The starting design is a helical minibinder of 94 residues that sits against the transcription elongation factor GreA from Dehalococcoides mccartyi.

Target sequence: MVEKIPMTASGYKKLEDELSTLKVKRIDVIEEMRLAAMDKDMRENAPYHAAKEQRGQIEGRIKEIEHELKYADVSEYTDTNTSKVNMGSTVKLRDPKNGECCTYTLVSPKEIEPLKGKISASSPIGKAVFNRNKGEQIEIEVPSGTLQYIIEDISF

Starting binder: MELEFSEEEIRWVLEQIREILKAKTLRDLLKWQAIFGGHPNPAYMVVYFAVLRIMEERGFPKFSEEQKEKWFKDLSPERREEIYRELERLMKKV

Computed backbone of the complex, before any changes:
């Protein structure tokens, strides 16, 4: 069973742009290797070995991106008038007991930055807010307890 | 069989743990659990286990066996041990 990789349309576009850039860099590095290989002293051919290492890094990243694009599940949210949380949404959560607020953005796995509030849709917070409307009270179940919030605001 | 983290991954994990250590309340730690759960990535799992360890050290309730089965069912005992070993190694650097 092939597992899909959720991402936003902007995330997909970003990967496409990176792939294009890497393919151009790959061409340049292959030529550098070819030119360096014309040096007959292979024991001290540092330019060749440096280019070979760079090519390996480029090839590896290209394969990763091609895999991610092939299995991408791009959830295009409609930023017209929906109040529902989706990929790319930023949600403001308010604790009804003390009024404390926290803000999270649902992002693709490659864009996760926990300390900046960029979280996965598969996290307990992400699962609890996904497909919910502004004003809904949610309960986030974690191993050591529960958290209750009201969705104060949704932006895109 | 041991987890092998790059230096970049190690730095990332330590950064998360240092921030989590600033938590003062159970509620703050529960928020971290809500953020780091559900990730199969080993670095995220080490951070998640760090949250749990910090909660235990501060006297908060331990998992019941039902909760362990619910939250860790996809982790073999061997994988859990690997994560614990890496957590112990990294906590010495905090």
């Amino acid at each position: 069973m092939v597992e899909k990789i959720p991402m936003t349309a902007s995330g997909y576009k970003k990967l496409e742009d990176e792939l294009s850039t890497l393919k151009v860099k790959r061409i340049d590095v292959i030529e550098e290797m070819r030119l360096a290989a014309m040096d007959k002293d292979m024991r001290e051919n540092a330019p060749y070995h440096a280019a070979k290492e760079q090519r390996g890094q480029i090839e590896g990243r290209i394969k990763e991106i091609e895999h991610e694009l092939k299995y991408a599940d791009v959830s295009e949210y409609t930023d017209t008038n929906t109040s529902k949380v989706n990929m790319g949404s930023t949600v403001k959560l308010r604790d009804p007991k003390n009024g404390e607020c926290c803000t999270y953005t649902l992002v693709s796995p490659k864009e996760i930055e926990p300390l900046k509030g960029k979280i996965s849709a598969s996290s307990p917070i992400g699962k609890a807010v996904f497909n919910r409307n502004k004003g809904e009270q949610i309960e986030i179940e974690v191993p050591s307890g529960t958290l209750q919030y009201i969705i104060e605001d949704i932006s895109f | 069989m041991e987890l092998e983290f790059s230096e970049e991954e190690i730095r990332w994990v330590l950064e998360q743990i240092r921030e989590i250590l600033k938590a003062k309340t159970l509620r703050d730690l529960l928020k971290w659990q809500a953020i780091f759960g559900g990730h199969p990535n080993p670095a995220y799992m080490v951070v998640y286990f760090a949250v749990l360890r910090i909660m235990e050290e501060r006297g908060f309730p331990k998992f019941s066996e039902e909760q362990k089965e619910k939250w860790f069912k996809d982790l073999s005992p061997e994988r859990r041990e690997e994560i614990y070993r890496e957590l112990e190694r990294l906590m010495k650097k905090v």

Binder helix 2 lies across the site, reaching target Asp95, Tyr104, Ile125 and Leu147. Helix 1 meets the target loop carrying Pro114 and Leu115, while helices 3 and 4 gather around a second target loop, at Pro143 and Ser144. All structures and outcomes here are computed, and none is measured. Each round applies swaps to the parent, the best design so far.

## Round 1

With p.Glu19Ile + p.Leu30Met, predicted binding is weaker, and the parent stays. Binder Ile19 keeps the contact with target Leu115, and Met30 extends leucine's reach to target Gly145 and Thr146. However, binder Glu15 leaves target Leu115 and binder Met55 leaves target Ser144, which may outweigh the gain.

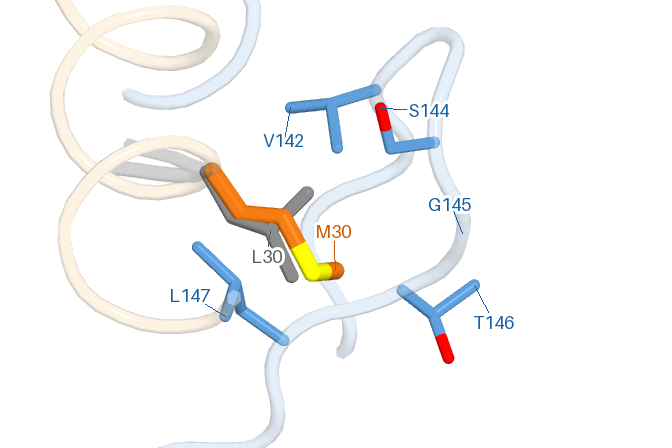
The p.Leu30Met swap beside target Val142 through Leu147, with the old side chain gray, the new one orange and target residues blue. Here and below, any dashes link polar atoms that lie close in one sampled model; the text goes by what most predictions agree on, which may be fewer bonds.

## Round 2

Predicted binding is about the same after p.Arg27Lys + p.Gly37Ala + p.Glu88Asp, which is not adopted. Binder Lys27 preserves the salt bridge to target Asp95 but loses arginine's hydrogen bond to Tyr149 and contact with Leu147. Binder Ala37 settles against target Pro124 and Pro143, possibly compensating. Binder position 88 stays off the interface.

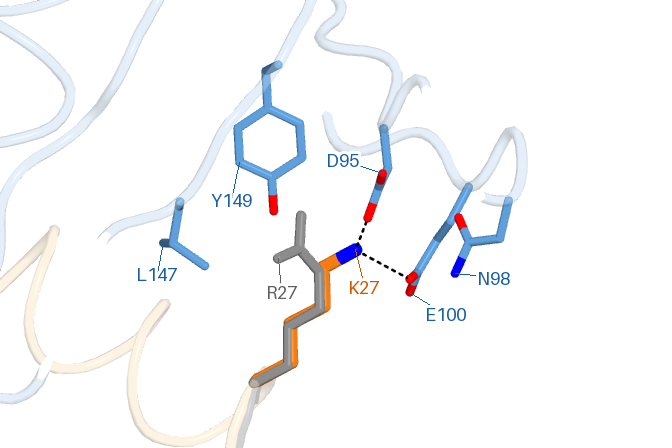
The p.Arg27Lys swap near target Asp95, Leu147 and Tyr149, with the old binder overlaid on the new pose.

## Round 3

The pair p.Gln33Glu + p.Tyr48Phe is predicted to improve binding and becomes the parent. Binder Glu33 retains the hydrogen bonds to the backbone and side chain of target Ser144. In helix 3, Phe48 still rests on target Pro143, now joined by binder Leu52, and binder Trp71 reaches target Pro124. Dropping the hydroxyl may suit these nonpolar surroundings, though neither swap is tested alone.

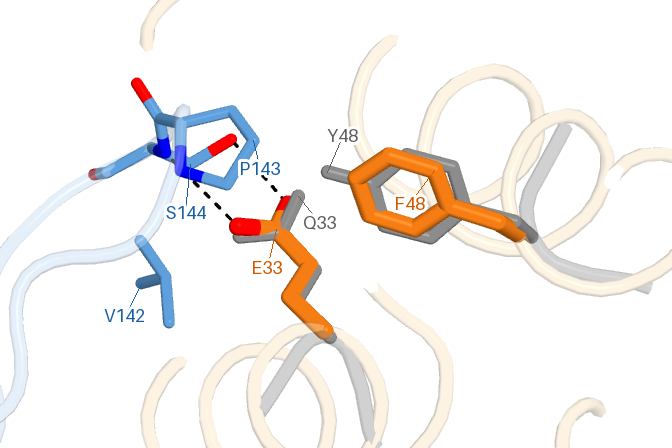
The p.Gln33Glu + p.Tyr48Phe swaps beside target Val142, Pro143 and Ser144.

## Round 4

Predicted binding is far weaker with p.Glu19Leu + p.His39Gln + p.Leu52Ile, and the swaps are dropped. Binder loop residue Gln39 gains hydrogen bonds to target Ser122, but Leu19 loses target Leu115 and Ile52 loses target Pro143. Binder Trp32 and Ile35 also shed nonpolar contacts, so the new bonds appear to be poor compensation for lost packing.

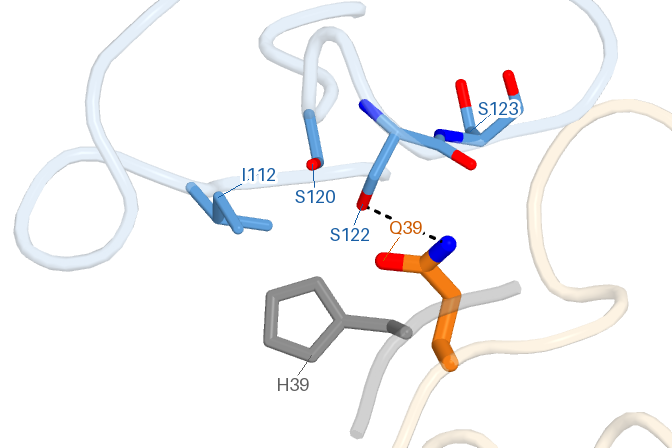
The p.His39Gln swap near target Ile112, Ser120, Ser122 and Ser123.

## Round 5

The combination p.Arg27Tyr + p.Tyr44Phe is predicted to impair binding, leaving the parent in place. Binder Tyr27 offers target Asp95 a neutral hydrogen bond instead of a salt bridge, a plausible cost. In helix 3, Phe44 keeps target Pro114 but loses Ile112.

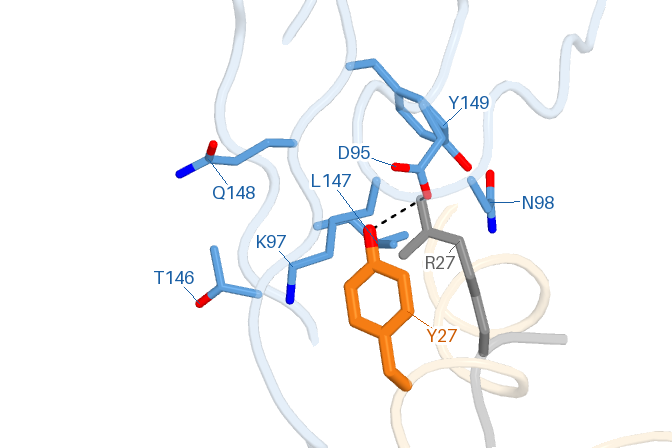
The p.Arg27Tyr swap among target Asp95, Lys97, Leu147 and Tyr149.

## Round 6

With p.Met1Gly + p.Lys31Leu + p.Glu33Ala, predicted binding is stronger, and this design becomes the parent. In helix 2, position 31 trades a salt bridge with target Glu100 for packing against target Leu147 and Tyr149. Binder Ala33 gives up the hydrogen bonds to target Ser144 and touches only Pro143, while Gly1 makes no lasting contact. Leucine's hydrophobic fit is the likeliest gain, although it is not isolated.

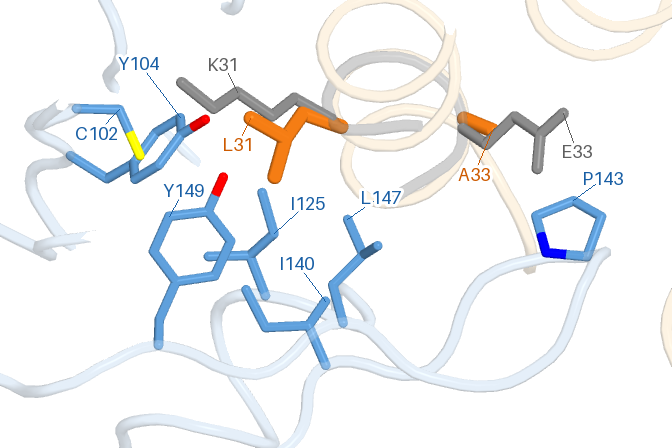
The p.Lys31Leu + p.Glu33Ala swaps near target Pro143, Leu147 and Tyr149, with the old binder overlaid on the new pose.

## Round 7

Predicted binding is essentially unchanged by p.Leu30Gln + p.Ala33Glu + p.Glu69Arg, so the parent stays. Binder Gln30 and Glu33 both hydrogen-bond to target Ser144, but position 30 loses target Val142. Arg69 in helix 4 does not engage the target. The new bonds may only repay the cost of stripping water from polar groups.

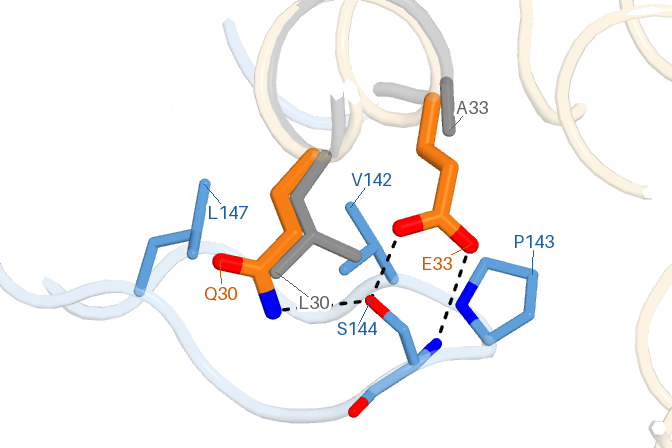
The p.Leu30Gln + p.Ala33Glu swaps beside target Val142, Pro143, Ser144 and Leu147.

## Round 8

The set p.Leu3Arg + p.Tyr44Asn + p.Trp71Glu is predicted to impair binding severely and is discarded. Binder Trp71 in helix 4 spans target Pro124, Glu141, Val142 and Pro143, whereas glutamate holds none of them. Binder Asn44 loses target Ile112, and position 3 remains out of contact. Losing the broad indole surface probably matters most.

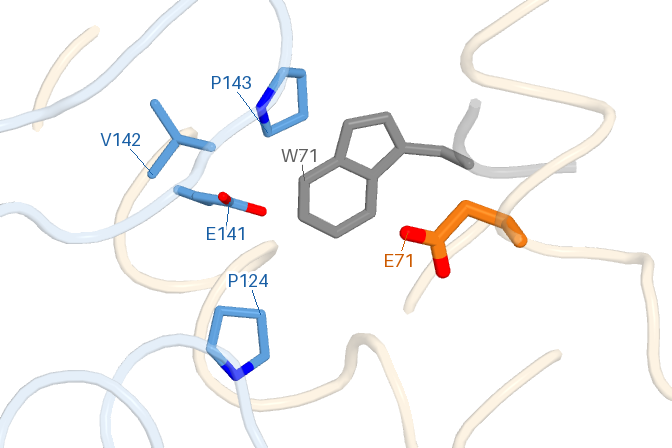
The p.Trp71Glu swap near target Pro124, Glu141, Val142 and Pro143.

## Round 9

After p.Phe36Leu + p.Phe63His + p.Gln67Gly, predicted binding is much weaker, and the parent is retained. Binder Leu36 still meets target Pro114. In a binder loop, the more polar His63 keeps target Pro143 but loses Ser144. Gly67 removes glutamine's glancing contact with both and may loosen helix 4.

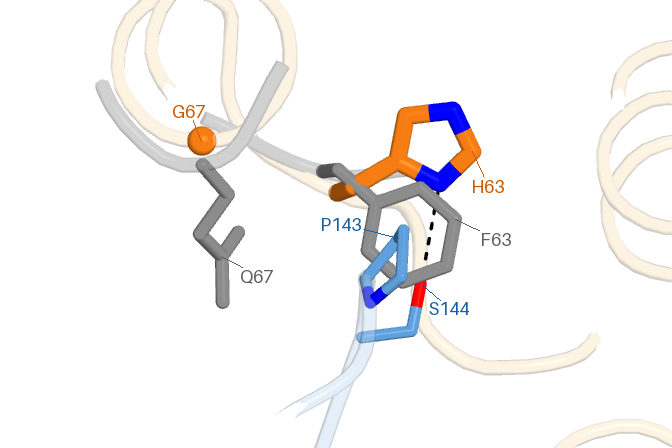
The p.Phe63His + p.Gln67Gly swaps beside target Pro143 and Ser144, with the old binder overlaid on the new pose.

## Round 10

Predicted binding is weaker with p.Phe36Leu + p.Pro40Lys + p.Lys70Gln, which is set aside. Binder Gln70 cannot keep the salt bridge to target Glu141, and neighboring Trp71 slips from target Glu141 and Pro124. Binder Lys40 finds no stable partner. Leu36 again touches target Pro114, but its smaller surface could contribute to the decline here and in round 9.

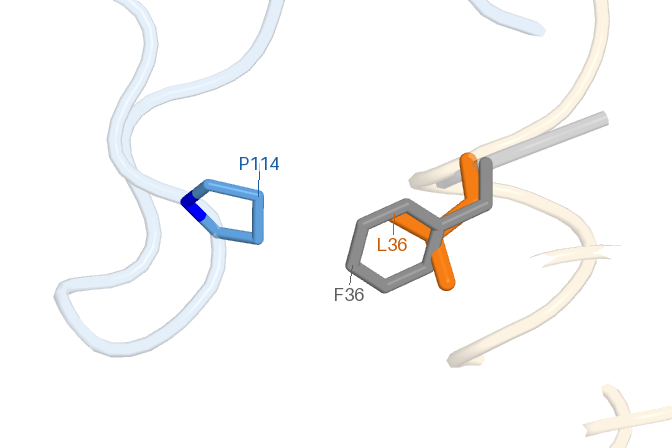
The p.Phe36Leu swap against target Pro114.

## Round 11

The pair p.Glu4Gln + p.Gln16Gly is predicted to impair binding sharply and is not kept. Binder position 4 is off the interface, but Gly16 only grazes target Leu115, which glutamine lies against. Binder Glu19 also leaves that leucine, and binder Ala34 loses its backbone hydrogen bond to target Ile125. Glycine may destabilize helix 1 and shift the wider interface.

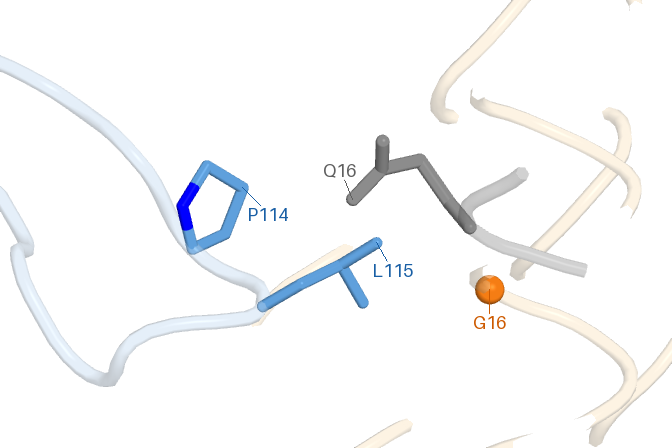
The p.Gln16Gly swap near target Pro114 and Leu115.

## Round 12

With p.Leu30Gln + p.Ala33Glu + p.Gln67Ile, predicted binding is stronger, giving a new parent. Binder Gln30 and Glu33 hydrogen-bond to target Ser144 as in round 7. Ile67 now sits against target Pro143, which glutamine only brushes, and binder Phe60 reaches target Ser144. Round 7 shares the first two swaps without a gain, pointing to Ile67's nonpolar contact, although that round also carries Arg69.

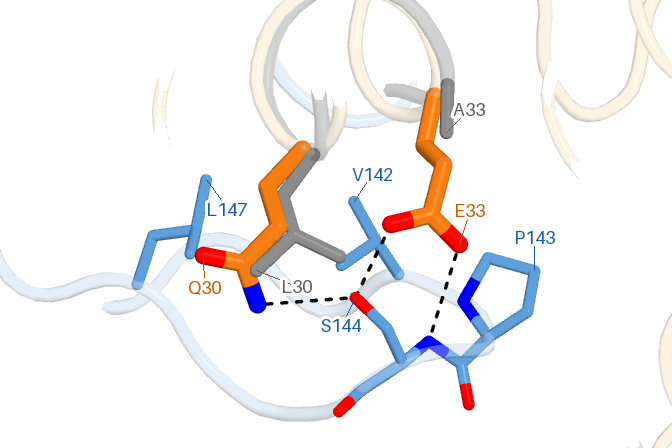
The p.Leu30Gln + p.Ala33Glu swaps with target Val142, Pro143, Ser144 and Leu147.

## Round 13

The swaps p.Leu26Lys + p.Pro61Ala leave predicted binding about level and are not adopted. Both binder positions go from no lasting contact to skimming target Ser144, while binder Glu33 and Phe60 lose packing there. These positions appear peripheral.

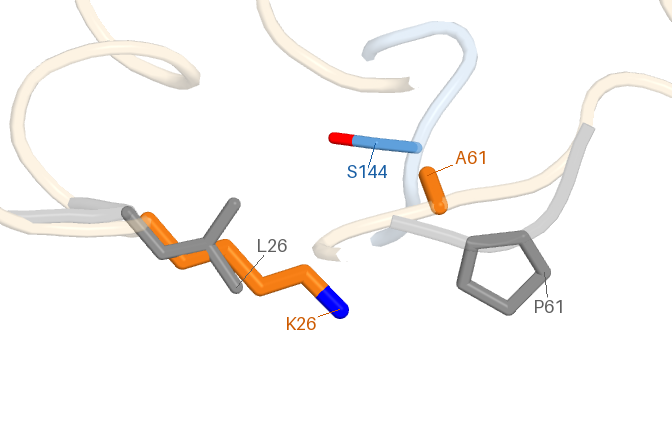
The p.Leu26Lys + p.Pro61Ala swaps near target Ser144.

## Round 14

Predicted binding changes little with p.Trp12Phe + p.Gln16Asn + p.Tyr44Leu, and the parent stands. In helix 1, the smaller Phe12 and Asn16 preserve contacts with target Pro114 and Leu115, respectively. Binder Leu44 retains only a faint touch on target Ile112, suggesting that an aromatic ring is dispensable there.

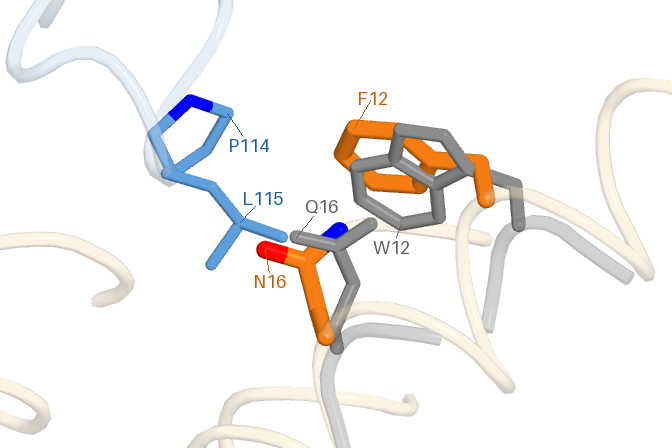
The p.Gln16Asn + p.Trp12Phe swaps beside target Pro114 and Leu115.

## Round 15

Predicted binding is far weaker after p.Phe48Leu + p.Phe60Glu, so neither swap carries forward. Binder Leu48 no longer reaches target Pro143, and Glu60, in a binder loop, loses target Ser144. Both rings probably help enclose this target loop, though their contributions cannot be separated.

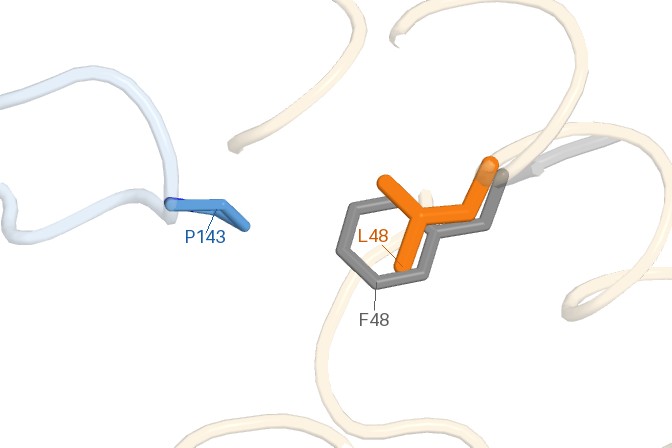
The p.Phe48Leu swap near target Pro143.

## Round 16

With p.Trp12Phe + p.Pro42Ser, predicted binding is comparable to that of the parent, which remains. Binder Phe12 again meets target Pro114, and position 42 in helix 3 has no steady contact either way. The smaller ring seems sufficient at position 12.

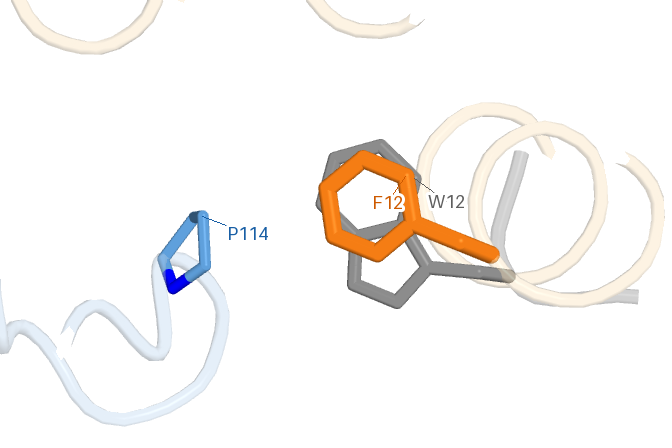
The p.Trp12Phe swap against target Pro114.

## Round 17

The set p.Arg27Phe + p.Glu33Asn + p.Phe36Arg is predicted to impair binding greatly and is rejected. The variant has no reliable modelled placement, so its contacts cannot be read. Chemically, binder Phe27 cannot form the salt bridge to target Asp95, Asn33 has less reach toward target Ser144, and Arg36 brings charge to the position facing target Pro114. Any of these could contribute.

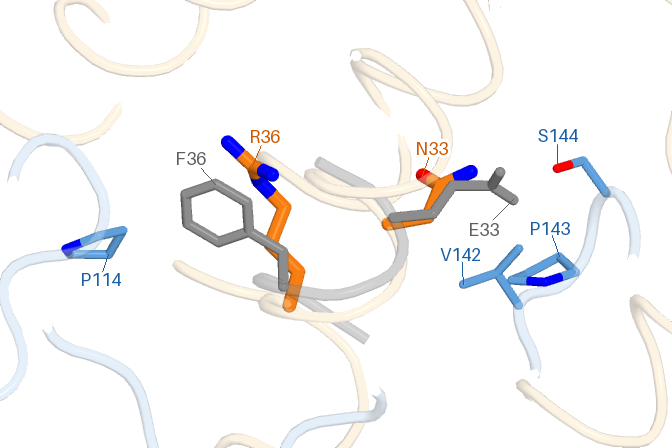
The p.Glu33Asn + p.Phe36Arg swaps near target Pro114, Val142, Pro143 and Ser144, with the variant overlaid on the parent's pose.

## Round 18

Predicted binding holds roughly steady with p.Ile10Val + p.Leu26Lys + p.Pro61Ala, and the parent is kept. Binder Lys26 and Ala61 skim target Ser144 as in round 13. The added Val10 in helix 1, like isoleucine, makes no lasting target contact and has no evident effect.

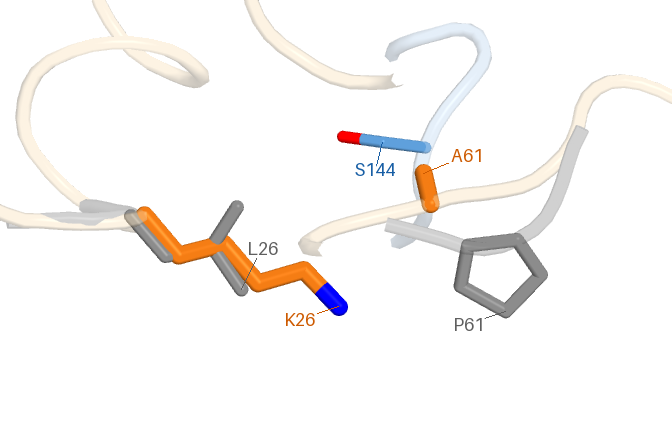
The p.Leu26Lys + p.Pro61Ala swaps beside target Ser144, with the old binder overlaid on the new pose.

## What the predictions favor

The best design comes from round 12 and differs from the start by p.Met1Gly + p.Leu30Gln + p.Lys31Leu + p.Gln33Glu + p.Tyr48Phe + p.Gln67Ile. Its predicted binding is far stronger than the start's, and its interface is modelled with confidence.

Final binder: GELEFSEEEIRWVLEQIREILKAKTLRDLQLWEAIFGGHPNPAYMVVFFAVLRIMEERGFPKFSEEIKEKWFKDLSPERREEIYRELERLMKKV

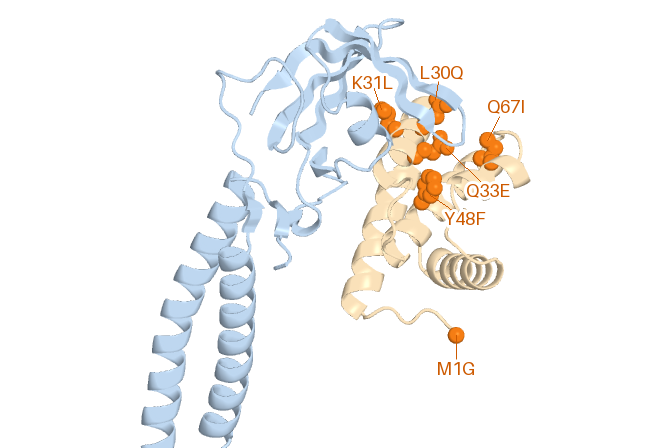
The final complex, with the target pale blue, the binder pale orange and side chains that differ from the start as orange spheres.

The predictions favor a nonpolar, largely aromatic enclosure for the target loop at Pro143 and Ser144, supplied by binder Phe48, Leu52, Phe60, Phe63, Ile67 and Trp71. Binder Gln30 and Glu33 add hydrogen bonds to target Ser144, though leucine and alanine serve about as well in one comparison. Along helix 2, the favored pattern is hydrophobic: Leu31 against target Cys102 and Tyr149, Ile35 against target Tyr104, Pro114 and Ile119, and Phe36 against target Pro114. Binder Ala34 contributes a backbone hydrogen bond to target Ile125.

Positive charge appears useful at binder position 27, opposite target Asp95, and at position 70, opposite target Glu141. Helix 1 tolerates smaller side chains at positions 12 and 16 while they still reach target Pro114 and Leu115. Judging from swaps made in combination, the changes to avoid are glycine at binder positions 16 and 67, an aromatic residue at 27, and smaller or charged replacements for the rings around the target's Pro143 loop.